# A nanobody interface on a Nocardia Rieske protein

The surface covered by the nanobody was built mostly from loops and short stretches of strand on the target, a Rieske (2Fe-2S) protein from Nocardia. It mixed exposed hydrophobic side chains with charged groups and accessible backbone.

Target sequence: MNTSGEAIEFDPDSVRRAPRAVWPDTFQATANGRHYAIFRSGAKSFAVERFCPHKGADLTRRGLPDFGLGVVTCLAHAHAYRLSDGACTRADSCKVLPVFPVDPTMPTPTEPEETT

Starting nanobody: QVQLVESGGGLVQAGGSLRLSCGASGTISSILLMGWYRQASGKQRELVASITISGSTNYADSVKGRFTISRDNAKNTVYLQMNSLKPEDTAVYYCKAIRTSYDDYVEYWGQGTQVTVSS

Both chains are numbered sequentially, without an antibody numbering scheme. All structures and outcomes came from computational prediction, and none from an assay.

Initially, the binder's CDR1 rested on target Trp23 and Leu64, and framework Leu47 on target Pro24. CDR2 covered the target's Trp23–Asp25 and Asp66–Leu69 segments, while CDR3 reached Val22, Arg62, Leu75 and Ala76. Each trial altered the incumbent, the best design up to that point. Swaps always refer to the binder.

## CDR2 and CDR3 around Asp66 and Ala76

Trial 1 made S54H/Y102S/D104S. Binder Ser54 had hydrogen-bonded to target Asp66 and the Gly68 backbone, Tyr102 had grazed Ala76 and His77, and Asp104 had formed a salt bridge with Arg62. What the swaps produced was far weaker predicted binding. No reliable pose emerged. Crowding at position 54 and loss of the charge pair were both plausible causes.

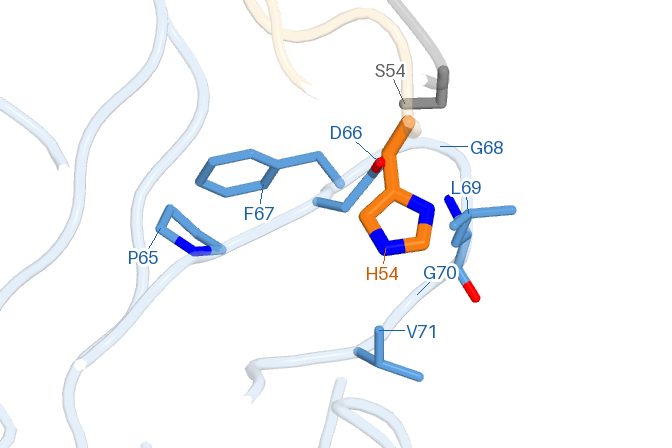
S54H laid onto the incumbent's pose beside target Asp66–Leu69, with the old side chain gray, the new one orange and target residues blue. Each close-up shows one of several predicted models, with close polar atoms joined by dashes; the text counts only contacts that most of the models share.

Trial 2 made S50G/T52R/S54L. Binder Ser50 had brushed target Trp23 and Pro24, while Thr52 had lain against Trp23 and, like Ser54, hydrogen-bonded to Asp66. In silico, affinity fell sharply. The complex could not be placed with confidence. Although arginine can pair with aspartate, this site may have needed short hydroxyl side chains.

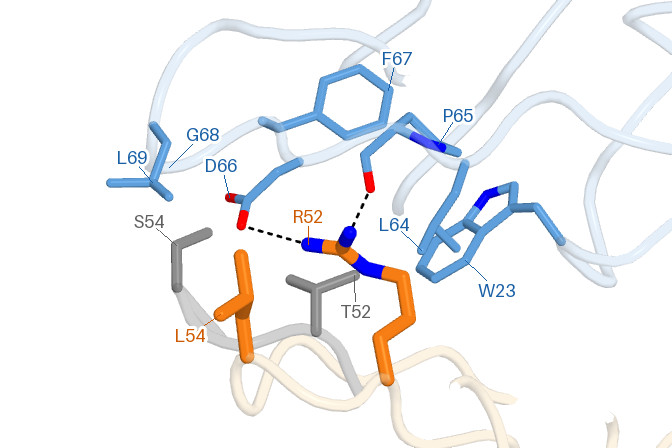
T52R and S54L near target Trp23 and Asp66–Leu69.

Trial 3 made I31A/T100Y/Y102R. Binder Ile31 had no steady contact, Thr100 had skimmed target Leu75 and Ala78, and Tyr102 lay at the interface's edge. Compared with the incumbent, the variant was predicted to have reduced affinity. Tyr100 packed against target His77 and Ala78, but Ala31 and Arg102 found no lasting partner. CDR2 lost hydrogen bonds to Asp25 and Gly68 and the Ser54 backbone bond to Asp66, suggesting that the binder had shifted.

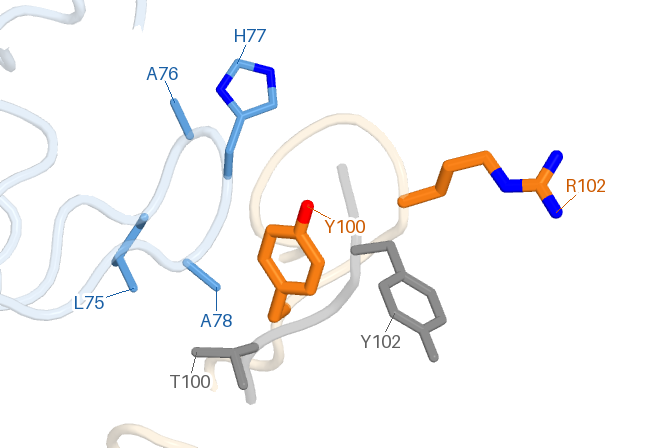
T100Y and Y102R beside target Leu75–Ala78.

## The Leu64 and Trp23 patches and neighboring loops

Trial 4 made L32V in CDR1, where leucine had rested on target Leu64. With this swap, the model indicated that binding was likely to be poorer. Valine still reached Leu64, so the contacts did not explain the decline.

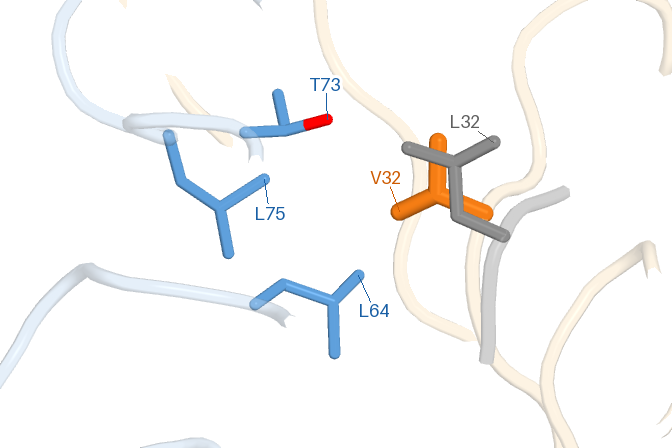
L32V with target Leu64, Thr73 and Leu75.

Trial 5 made I53H/S54K/Y102F. Binder Ile53 had only brushed target Asp66 and Leu69, next to the hydrogen bonds of Ser54, and Tyr102 had lightly touched Ala76 and His77. The computed result was much weaker binding. There was no dependable pose. Lysine offered a charge complementary to Asp66, but probably could not reproduce serine's close fit against the loop.

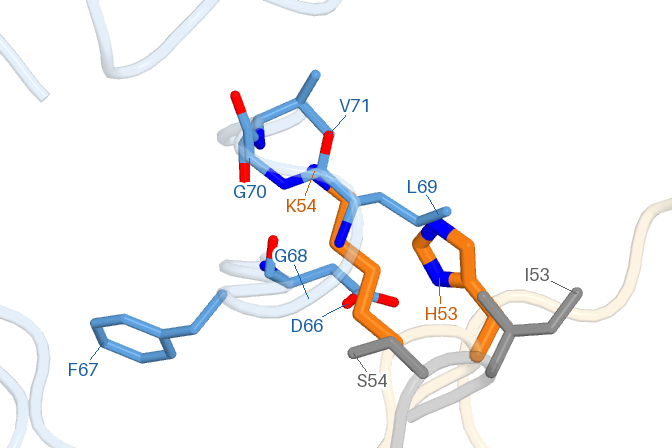
S54K and I53H laid onto the incumbent's pose along target Asp66–Val71.

Trial 6 made I53F/S56T/N58A. Besides the marginal Ile53, this replaced Ser56, hydrogen-bonded to the target's Phe67 backbone, and Asn58, which had lain over Trp23–Asp25 and hydrogen-bonded to Asp25. In silico, the swaps raised affinity, and the variant became the incumbent.

Binder Thr56 kept the backbone bond, added one to Asp66 and packed against Trp23 and Phe67. Ala58 gave up Asp25 but retained Trp23 and Pro24, Ser50 settled onto Pro24, and Phe53 merely grazed Asp66. Threonine's combination of methyl and hydroxyl plausibly suited this partly aromatic, partly polar site, although no swap was tested alone.

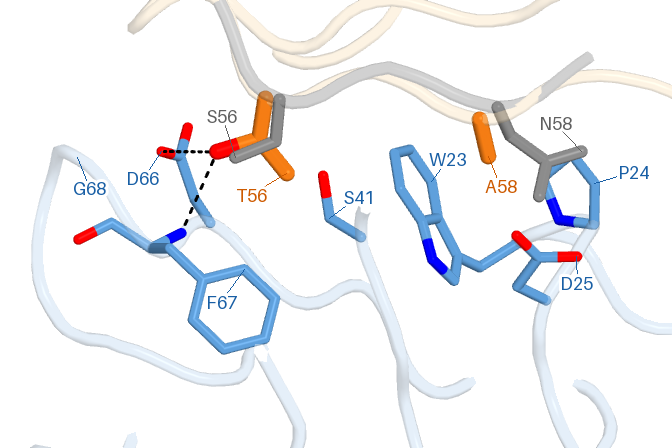
S56T and N58A among target Trp23–Asp25 and Asp66–Gly68.

Trial 7 made L33A/S50L/Y102F. Binder Leu33 had covered target Trp23 and Leu64, Ser50 had met Pro24, and Tyr102 now leaned on Arg90. Relative to the incumbent, affinity was predicted to be roughly preserved, and the swaps were not kept. Ala33 held only Leu64, whereas Leu50 spread across Val22, Trp23 and Pro24. Phe102 just reached His77. Packing gained at position 50 may have offset that lost elsewhere.

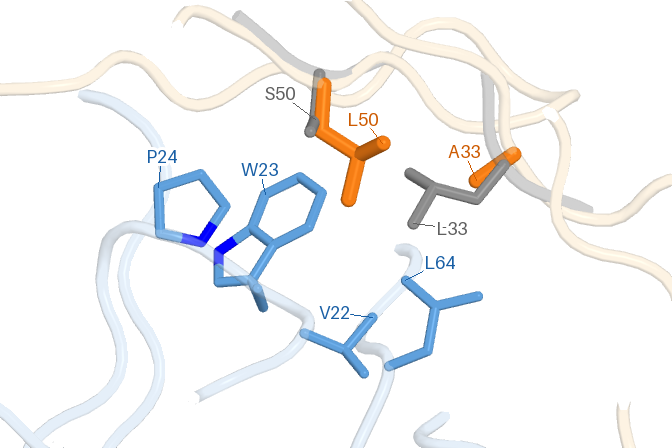
S50L and L33A with target Val22–Pro24 and Leu64.

Trial 8 made L32W/S50A/D103S. Binder Leu32 had contacted target Leu64 and Ser50 had contacted Pro24, while Asp103 had skimmed Ala76 and His77. With these swaps, modelled binding was far poorer. The prediction settled on no trustworthy pose. Tryptophan may have been too large for the space beside Leu64, though its effect was not isolated.

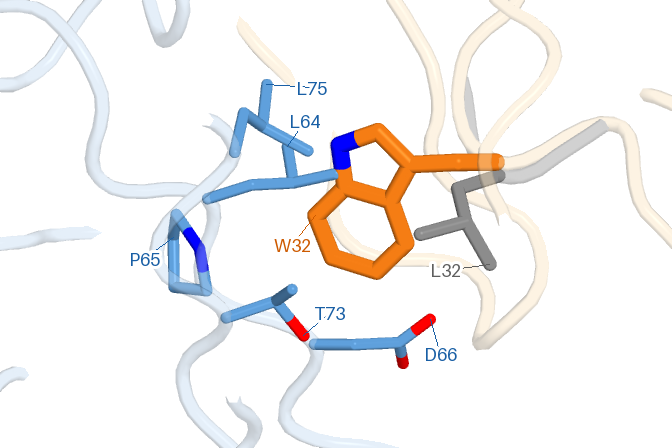
L32W laid onto the incumbent's pose near target Leu64, Asp66 and Leu75.

## The Asp66 loop and the Arg62–Leu75 surface

Trial 9 made S54H/D103T/Y105E. It replaced binder Ser54 at the target's Asp66 loop, the peripheral Asp103, and Tyr105, which had lain against Arg62 and Leu75. What followed was a large drop in predicted binding. The pose was unresolved. Histidine again removed the serine hydroxyl, and glutamate was probably a poor substitute for an aromatic ring against leucine.

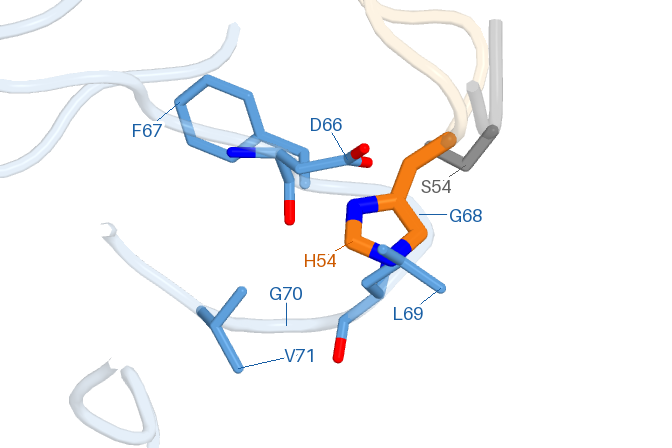
S54H laid onto the incumbent's pose next to target Asp66–Val71.

Trial 10 made S50T/S54D/Y102K. The old residues had touched target Pro24, the Asp66 loop and Arg90, respectively. In silico, the swaps lowered affinity steeply. No credible pose was found. Like-charge repulsion was possible both between binder Asp54 and target Asp66 and between binder Lys102 and target Arg90.

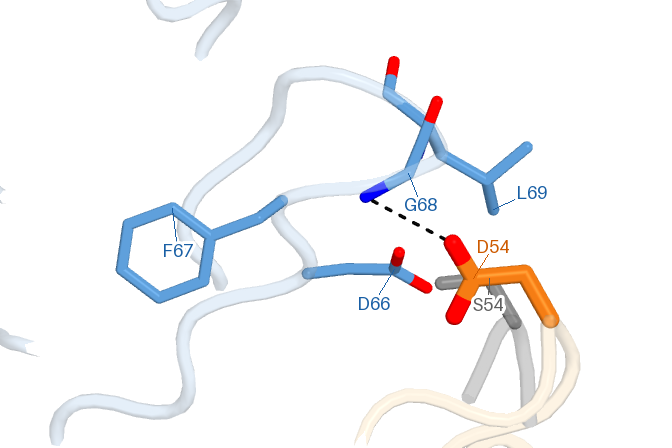
S54D facing target Asp66–Leu69.

Trial 11 made L32Y/Y105G, replacing the leucine on target Leu64 and the tyrosine on Arg62 and Leu75. Against the incumbent, the pair was predicted to reduce affinity greatly. The binder's placement was uncertain. A ring at position 32 may have crowded the interface, while glycine left no side chain to cover Leu75.

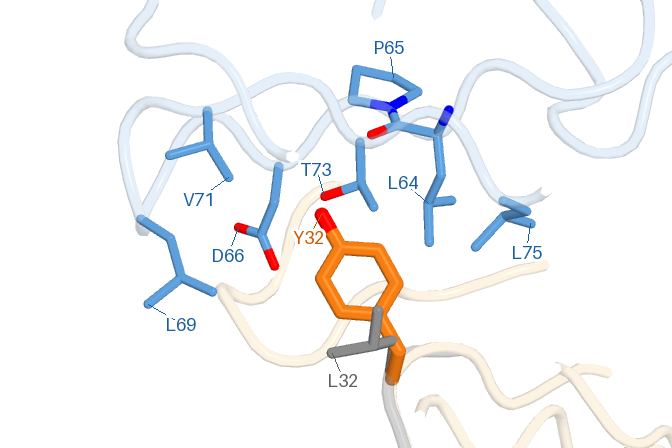
L32Y laid onto the incumbent's pose near target Leu64, Leu69 and Leu75.

## Ser41, Pro24 and the CDR1 contacts

Trial 12 made T57I, at a binder residue whose backbone had hydrogen-bonded to target Ser41. With isoleucine in place, binding was expected to be comparable, and the incumbent stayed. The bond persisted, presumably because it did not depend on the side chain.

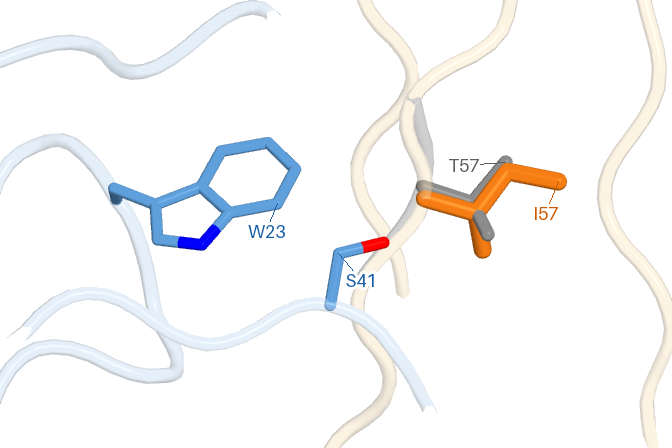
T57I with target Trp23 and Ser41.

Trial 13 revisited L32V, shortening the side chain on target Leu64 in a design that now carried I53F/S56T/N58A. The swap produced tighter predicted binding and was carried forward. Valine kept the Leu64 contact, and binder Asp104 gained packing against target Arg62. The reversal from trial 4 suggested that the revised CDR2 seated the binder differently, although the contacts did not establish how.

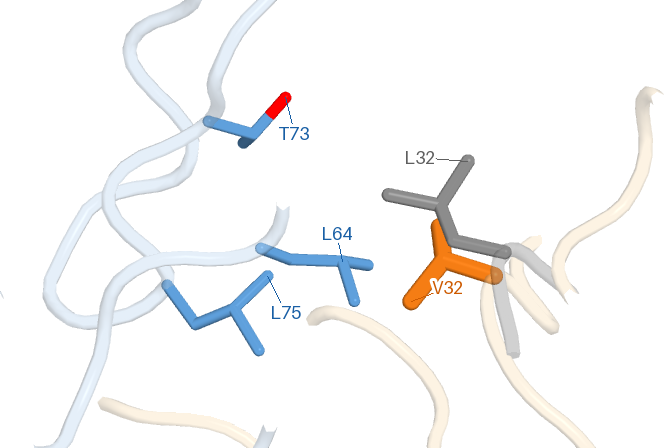
L32V beside target Leu64, Thr73 and Leu75.

Trial 14 made A58I, where alanine had sat on target Trp23 and Pro24. In silico, the swap lowered affinity. Isoleucine additionally reached Asp25, but binder Ser50 lost Pro24, Thr52 lost its packing on Asp66, and Ser54 lost its bond to Gly68. The branched side chain probably displaced CDR2.

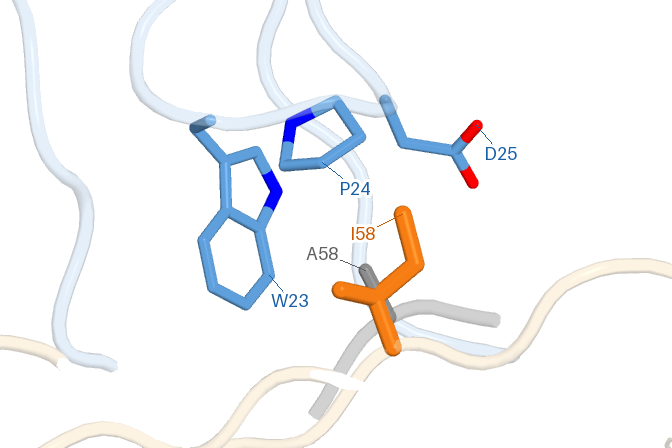
A58I over target Trp23, Pro24 and Asp25.

Trial 15 made I31F/T100S. Binder Ile31 had lacked a steady partner, and Thr100 had packed against target Ala78. Compared with the incumbent, the pair was predicted to enhance affinity, and both swaps were kept. Phe31 made no stable contact and Ser100 only brushed Leu75 and Ala78, but Tyr102 moved onto Ala78. Binder Lys64 also no longer lay close to the like-charged target Arg40. The benefit was probably indirect and could not be assigned to either swap.

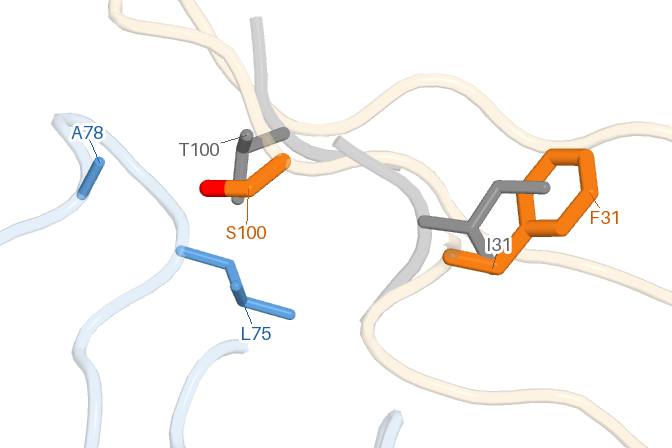
T100S and I31F, shown with target Leu75 and Ala78.

Trial 16 made T52S/A58P. Binder Thr52 had packed on target Trp23 and Asp66 while hydrogen-bonding to the latter, and Ala58 had covered Trp23 and Pro24. With both swaps, binding was forecast to be much poorer. Ser52 kept the hydrogen bond without the packing, and Pro58 retained only Trp23. Bonds from binder Ser54 to Gly68, Thr56 to Phe67 and Thr57 to Ser41 disappeared. The missing methyl, proline's backbone constraint, or both may have unsettled CDR2.

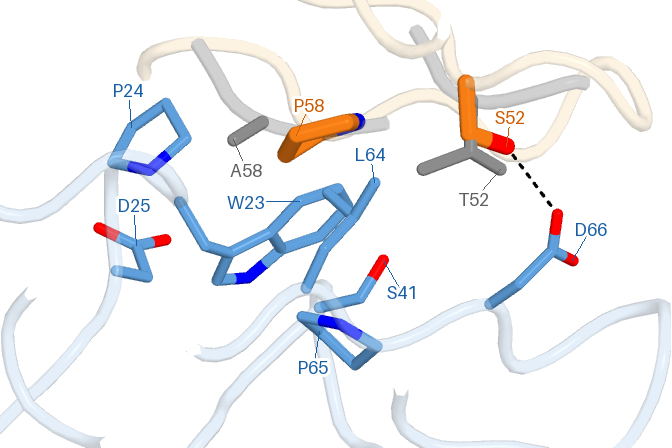
T52S and A58P near target Trp23, Pro24, Ser41 and Asp66.

Trial 17 made L33Y/S54H. Binder Leu33 had bridged target Val22, Trp23 and Leu64, and Ser54 had anchored the Asp66 loop. The predicted outcome was far weaker binding. No convincing pose remained. Both swaps added bulk at closely packed positions, and either could have disrupted the fit.

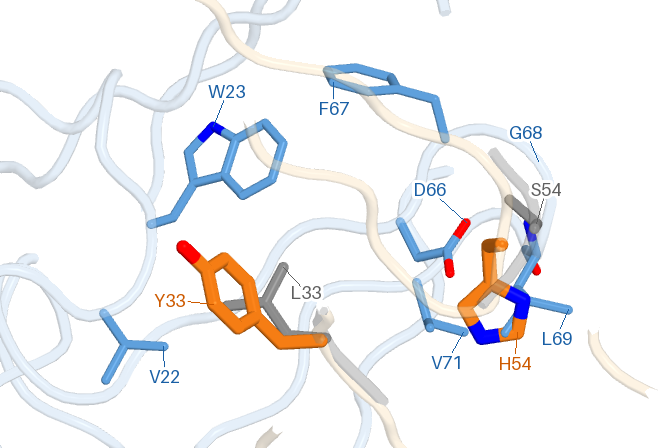
S54H and L33Y laid onto the incumbent's pose near target Val22, Trp23 and Asp66–Leu69.

## The complete interface

The best design came from trial 15 and carried I31F/L32V/I53F/S56T/N58A/T100S. Its interface was modelled with confidence, and its predicted binding far exceeded that of the start.

Final nanobody: QVQLVESGGGLVQAGGSLRLSCGASGTISSFVLMGWYRQASGKQRELVASITFSGTTAYADSVKGRFTISRDNAKNTVYLQMNSLKPEDTAVYYCKAIRSSYDDYVEYWGQGTQVTVSS

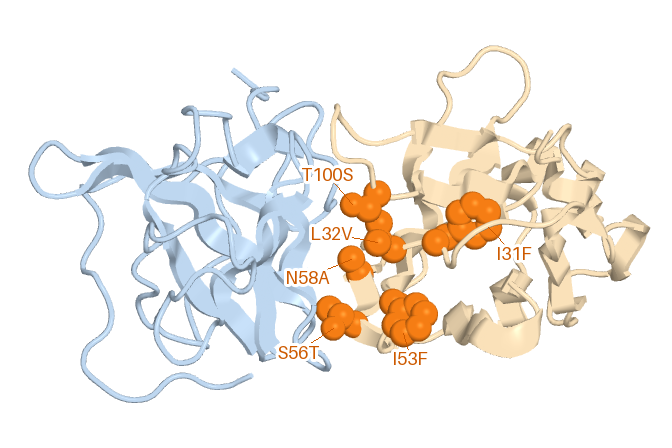
The whole final complex, with the target pale blue, the binder pale orange and side chains that differ from the start as orange spheres.

The predictions favored short hydroxyl side chains facing the target's Asp66 loop, namely binder Thr52, Ser54 and Thr56, with the threonines also covering Trp23. Every variant that replaced Ser54, whether with histidine, leucine, lysine or aspartate, lost a reliable pose, though each carried other swaps.

On the target's Val22–Pro24 and Leu64 patches, the predictions favored modest aliphatic residues: binder Leu33, Leu47, Ala58 and, with the revised CDR2, Val32. Position 57 contributed through its backbone and tolerated isoleucine. In CDR3, the best design kept acidic Asp104 against target Arg62, aromatic Tyr105 over Val22, Arg62 and Leu75, and Tyr102 on Ala78 and Arg90.

The predictions argued against isoleucine at binder position 58. Less directly, because the swaps came in groups, they also disfavored aromatic rings at 32 or 33, arginine or serine at 52, proline at 58, and removal of Ser54, Asp104 or Tyr105. Extra local contact was a poor trade when it came with the loss of CDR2's hydrogen bonds to the Asp66 loop.